# Side-chain substitutions in a nanobody directed at a YhbY family protein

The site posed a problem of mixed chemistry: on a largely helical surface, small nonpolar patches lay among acidic and basic side chains, and a binder had to accommodate all three. The target was a YhbY family RNA-binding protein from a Candidatus Woesearchaeota archaeon, possibly one domain of it.

Target sequence: MDERIKALRAKAKHLSPVLQIGKNGVQAGTIDLISRELDARELIKVKMLPSALPENASKSDRRAIAQKIAEATHSVVVEQVGNVIVLHRT

Starting nanobody sequence: QVQLQESGGGSVQAGGSLKLSCAASGRTFSTLDVGWFRQAPGQDREFVATILPLGYTFYADSVKGRFTISRDNAKNTGYLQMNSLKPEDTAVYYCAASSGRYITSSGRYRYWGQGTQVTVSS

All structures and effects on binding were computed, so they are plausible estimates rather than measurements. Residues are numbered sequentially along each chain, without an antibody numbering scheme. Every substitution was made in the binder and compared with the current lead, initially the starting design.

## 1. Tyr56Asp/Tyr102Glu

Tyr56 in CDR2 rested against target Lys68 and Glu71. Tyr102 in CDR3 lay on target Asp32, Ser35 and Arg36 and hydrogen-bonded to Asp39. The pair was predicted to weaken binding greatly, and no reliable pose emerged. Replacing both rings with carboxylates near acidic target residues probably cost packing and added repulsion.

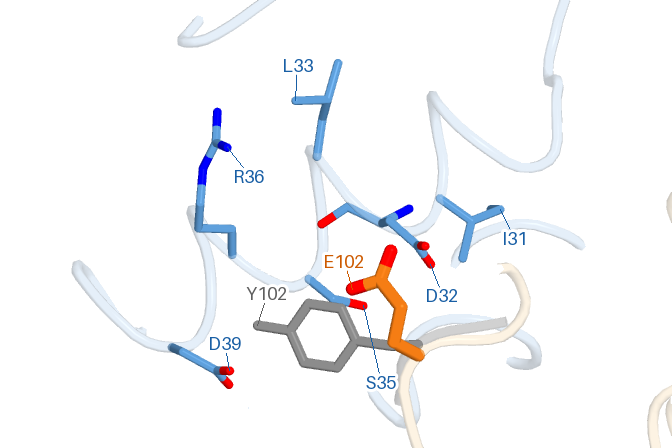
Tyr102Glu is overlaid on the earlier pose near target Asp32, Arg36 and Asp39, with the old side chain gray, the new one orange and target residues blue. Only one of the repeated predictions is pictured each time, with dashes for its possible hydrogen bonds; some don't hold up in repeat predictions, and the text doesn't count them.

## 2. Tyr56Asp

Tyr56, the ring against target Lys68 and Glu71, was replaced alone. Modelled binding dropped. Asp56 still touched Lys68 but stopped packing on Glu71 and placed a like charge near it, a likely penalty. The larger loss in trial 1 suggested that Glu102 had done additional harm.

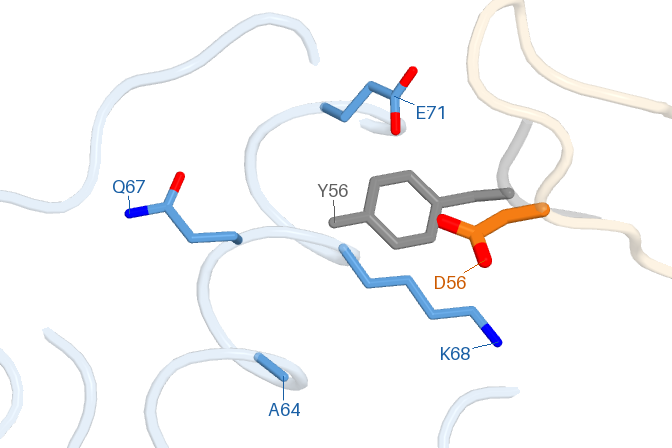
Tyr56Asp is shown beside target Lys68 and Glu71.

## 3. Leu54Lys/Tyr56Phe

Leu54 in CDR2 packed against target Glu71, which Tyr56 also contacted along with Lys68. With both substitutions, the modelled complex seemed far more loosely bound. Its pose was uncertain, so the effects of adding a charge and removing a hydroxyl could not be separated.

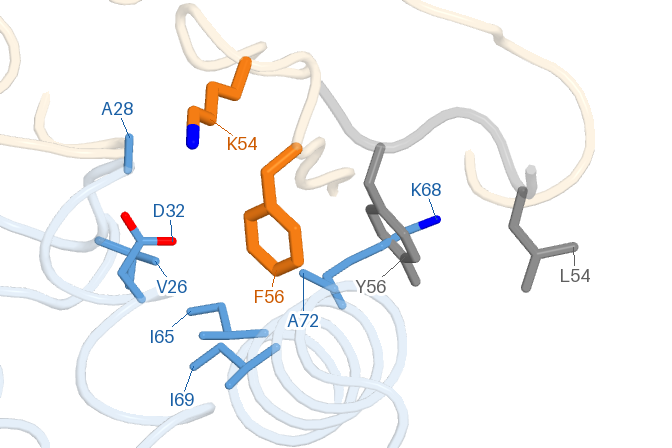
Leu54Lys/Tyr56Phe is shown with target residues including Ala28, Lys68 and Ala72.

## 4. Leu54Met/Tyr56Thr/Phe58Asp

Leu54 and Tyr56 covered target Glu71, while Phe58 in CDR2 bridged target Ala28, Ile31, Lys68 and Ala72. The combination hurt predicted binding severely and left no dependable pose. Losing both rings and placing a carboxylate on a mostly nonpolar patch were plausible causes.

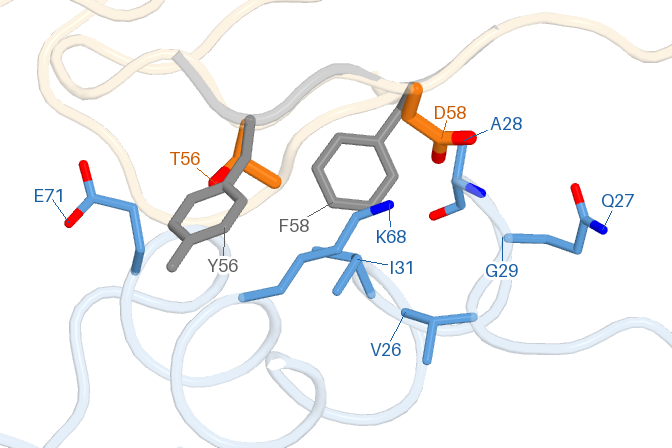
Tyr56Thr/Phe58Asp is overlaid on the earlier pose near target Ala28, Ile31, Lys68 and Glu71.

## 5. Pro53Gly/Tyr56Trp/Arg101Lys

Pro53 in CDR2 only grazed target Glu71, against which Tyr56 packed. Arg101 in CDR3 formed a salt bridge with target Asp39, a backbone hydrogen bond to Ser35, and contacts with His74 and the similarly charged Arg89. Predicted recognition was much poorer, with no settled pose. Greater loop flexibility, a bulkier ring or loss of the guanidinium group could each have contributed.

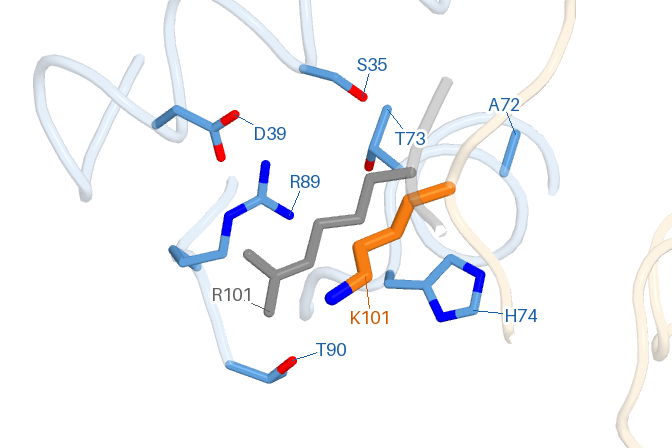
Arg101Lys is overlaid on the earlier pose near target Ser35, Asp39, His74 and Arg89.

## 6. Thr57Gln/Ile103Leu

Thr57 in CDR2 made marginal contact with target Lys68. Ile103 in CDR3 sat on target Ala28 and Ile31, with its backbone hydrogen-bonded to Asp32. The predicted outcome was improved engagement, and the variant became the current lead. Leu103 kept those interactions, Gln57 had no stable target contact, and binder Phe58 reached target Gln27. Leucine may have fitted the nonpolar patch better, but neither substitution was tested alone.

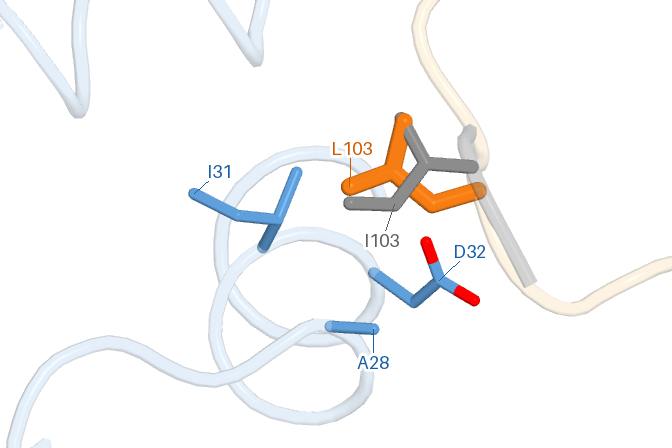
Ile103Leu is shown against target Ala28, Ile31 and Asp32.

## 7. Ser105Lys

Ser105 in CDR3 lay at the margin of target Asp32. Lysine there was predicted to strengthen binding and was carried forward. It too scarcely contacted Asp32. Elsewhere, framework Asp61 gained a hydrogen bond to target Gln27, which binder Phe58 ceased to touch. Longer-range attraction to Asp32 was possible, but the local contacts did not explain the gain.

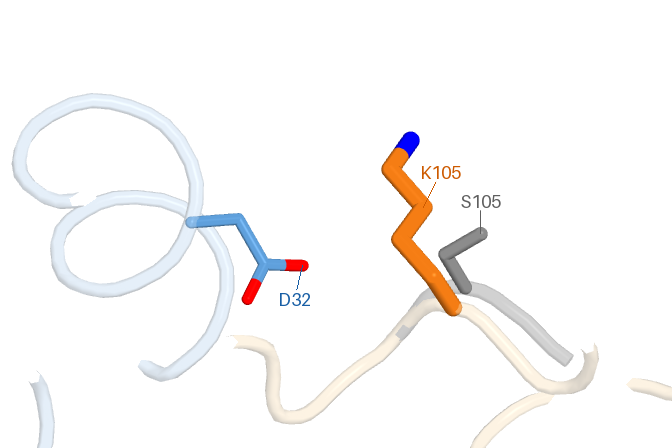
Ser105Lys is shown near target Asp32.

## 8. Gln57Asn/Arg101His/Tyr102Arg

Gln57 at most brushed target Lys68. Arg101 and Tyr102 both engaged target Asp39, and the tyrosine also covered Asp32, Ser35 and Arg36. Modelled binding fell sharply. His101 lost the Asp39 salt bridge, and Arg102 formed one but no longer packed on Asp32 or Ser35. Binder Asp61 also lost its bond to target Gln27. Relocating the ion pair apparently did not compensate, even with new backbone hydrogen bonds to target Glu71 and His74.

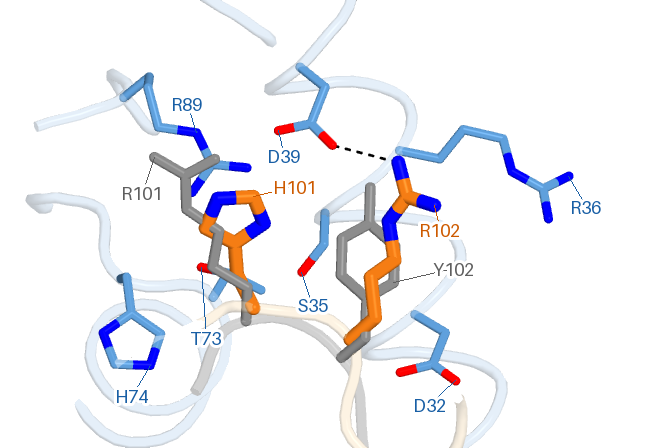
Arg101His/Tyr102Arg is shown with target Ser35, Arg36, Asp39, His74 and Arg89.

## 9. Leu54Lys/Leu103Gly/Lys105Ile

Leu54 contacted target Glu71, Leu103 covered target Ala28 and Ile31, and Lys105 bordered target Asp32. The variant complex was predicted to be much looser and could not be placed reliably. Glycine probably left the nonpolar patch uncovered, although the other substitutions may have contributed.

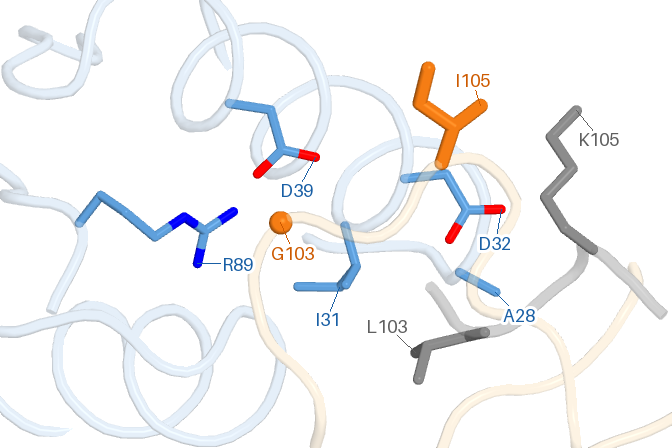
Leu103Gly/Lys105Ile is overlaid on the earlier pose near target Ala28, Ile31 and Asp32.

## 10. Leu54Arg/Leu103Ile

Leu54 lay against target Glu71, and Leu103 against target Ala28 and Ile31. The pair greatly hurt computed binding, leaving the pose unresolved. Because the starting design had accommodated Ile103, Arg54 was the likelier cause, although it was not isolated.

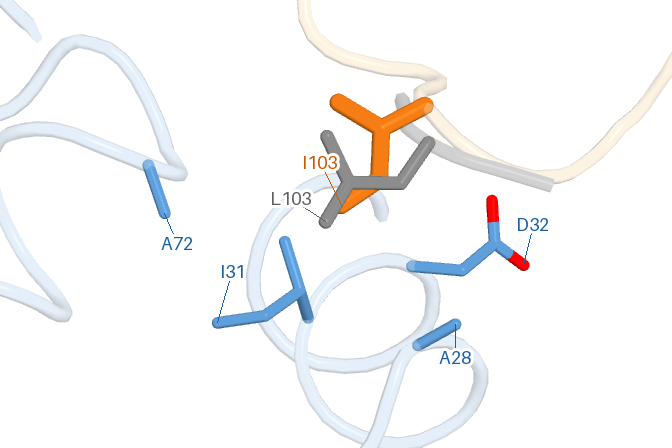
Leu103Ile is shown with target Ala28, Ile31, Asp32 and Ala72.

## 11. Leu52Gly/Leu54Ile/Arg101Gln

Leu52 in CDR2 packed on target Glu71 and Ala72, Leu54 on Glu71, and Arg101 paired with target Asp39. In this variant, predicted recognition was far poorer and no trustworthy pose was found. Removing both a packing side chain and the charge needed for the salt bridge probably undermined the two loops together.

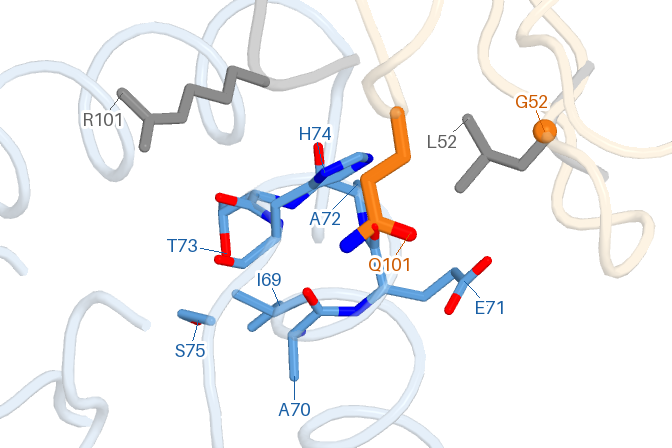
Leu52Gly/Arg101Gln is overlaid on the earlier pose near target Glu71, Ala72 and His74.

## 12. Gly100His/Arg101His

Gly100 in CDR3 skimmed target His74, while Arg101 reached target Asp39. The result was a large loss of predicted engagement. His100 added no substantial contact. His101 kept the backbone bond to target Ser35 and hydrogen-bonded to Arg89, but lacked the Asp39 salt bridge. As in trial 8, the bond between binder Asp61 and target Gln27 also disappeared. Histidine, shorter and mostly neutral, appeared a poor replacement for arginine.

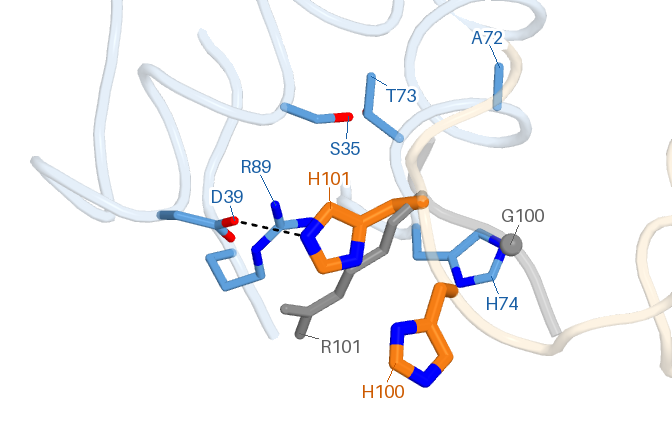
Gly100His/Arg101His is shown with target Ser35, Asp39, His74 and Arg89.

## 13. Leu103Arg

Leu103 occupied the patch formed by target Ala28 and Ile31, next to Asp32. Arginine alone was predicted to weaken binding greatly, with no credible pose. Despite the neighboring acid, the patch seemed to need a compact hydrophobic side chain rather than a long, charged one.

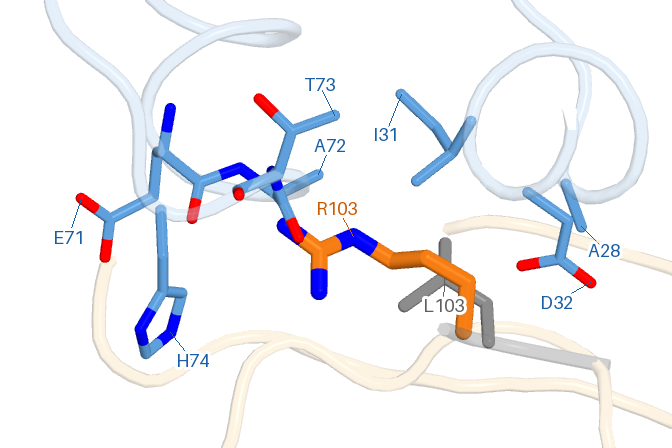
Leu103Arg is overlaid on the earlier pose near target Ala28, Ile31 and Asp32.

## 14. Pro53Val/Tyr56Lys/Arg101Ile

Pro53 bordered target Glu71, Tyr56 spanned target Lys68 and Glu71, and Arg101 paired with target Asp39. Modelled binding dropped steeply and the pose became indeterminate. Isoleucine could not supply the salt bridge, and Lys56 may have been repelled by Lys68, but individual effects remained unknown.

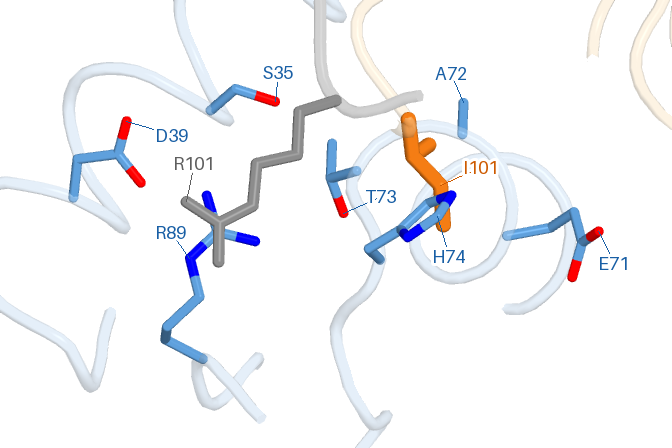
Arg101Ile is overlaid on the earlier pose near target Ser35, Asp39, His74 and Arg89.

## 15. Pro53Leu

Pro53 had only glancing contact with target Glu71. With leucine there, the modelled complex seemed far more loosely bound and had no well-defined pose. So little contact could not account for the loss. Proline restricts the backbone and may have held CDR2 in shape, consistent with the losses in variants carrying Gly53 or Val53.

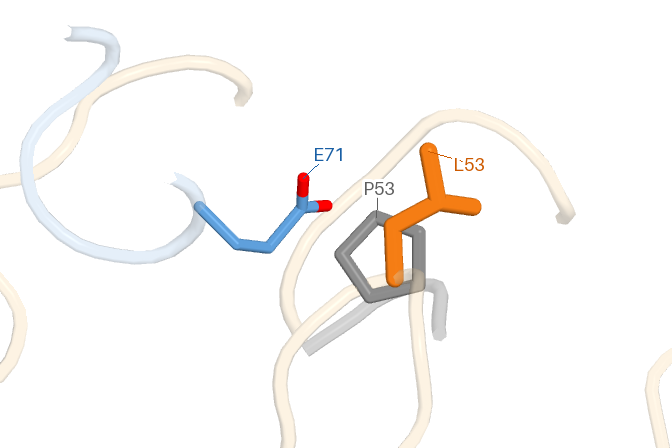
Pro53Leu is overlaid on the earlier pose beside target Glu71.

## 16. Asp33Asn/Leu54Lys/Gln57Thr

Asp33 in CDR1 had no persistent target contact, Leu54 packed on target Glu71, and Gln57 lay at the edge of target Lys68. The combination helped predicted binding and became the current lead. Lys54 kept the packing and added a salt bridge to Glu71, the restored Thr57 made a backbone hydrogen bond to Lys68, and Asn33 stayed off the interface. Binder Arg101 gained packing on target Ser35 and Thr73, while CDR3 lost backbone bonds to Ala72 and His74.

The new ion pair was a plausible contributor, though not isolated. Lys54 had also appeared in trials 3 and 9, whose losses may therefore have come from the accompanying substitutions.

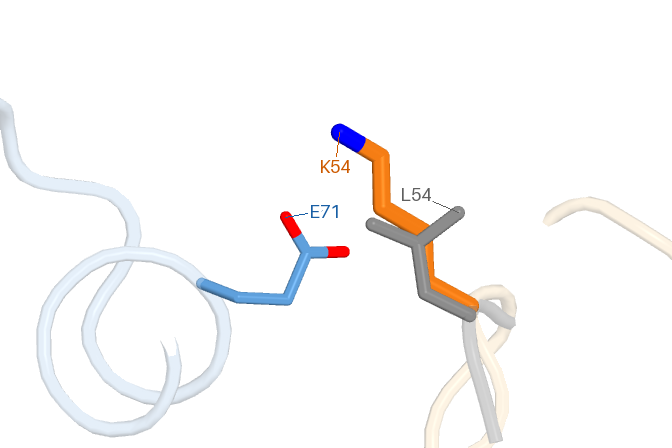
Leu54Lys is shown beside target Glu71.

## Final design and requirements of the site

The variant from trial 16 was the best overall, with a confidently modelled interface and far better predicted binding than the starting design. It carried Asp33Asn/Leu54Lys/Ile103Leu/Ser105Lys.

Final sequence: QVQLQESGGGSVQAGGSLKLSCAASGRTFSTLNVGWFRQAPGQDREFVATILPKGYTFYADSVKGRFTISRDNAKNTGYLQMNSLKPEDTAVYYCAASSGRYLTKSGRYRYWGQGTQVTVSS

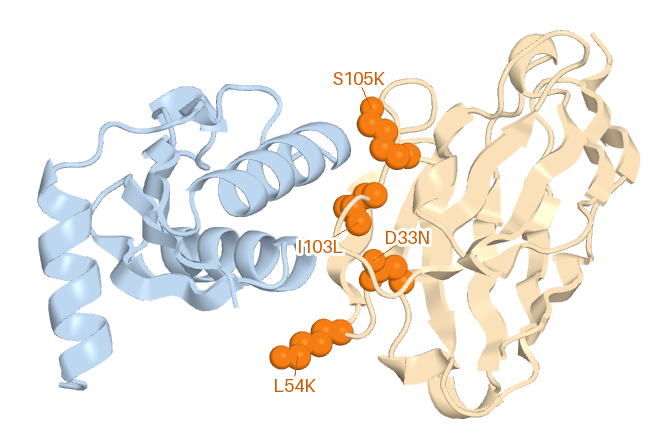
The final complex is shown with the target pale blue, the binder pale orange and side chains that differ from the start as orange spheres.

In CDR3, the predictions favored Arg101 and Tyr102 engaging target Asp39, and a hydrophobic residue at 103 over target Ala28 and Ile31. The unchanged Thr104 hydrogen-bonded to target Asp32, and lysine was preferred to serine at 105. In CDR2, they favored keeping Pro53, with Leu52, Tyr56 and Phe58 packed along the target helix bearing Lys68, Glu71 and Ala72. Lys54 complemented Glu71 in the final combination. Support for Leu52, Lys54, Phe58, Arg101 and Tyr102 came only from contacts and combined substitutions.

The clearest changes to avoid were aspartate at 56, arginine at 103 and leucine at 53. Overall, the predictions favored positive charge beside the target's acidic residues only where nonpolar packing and loop shape were preserved.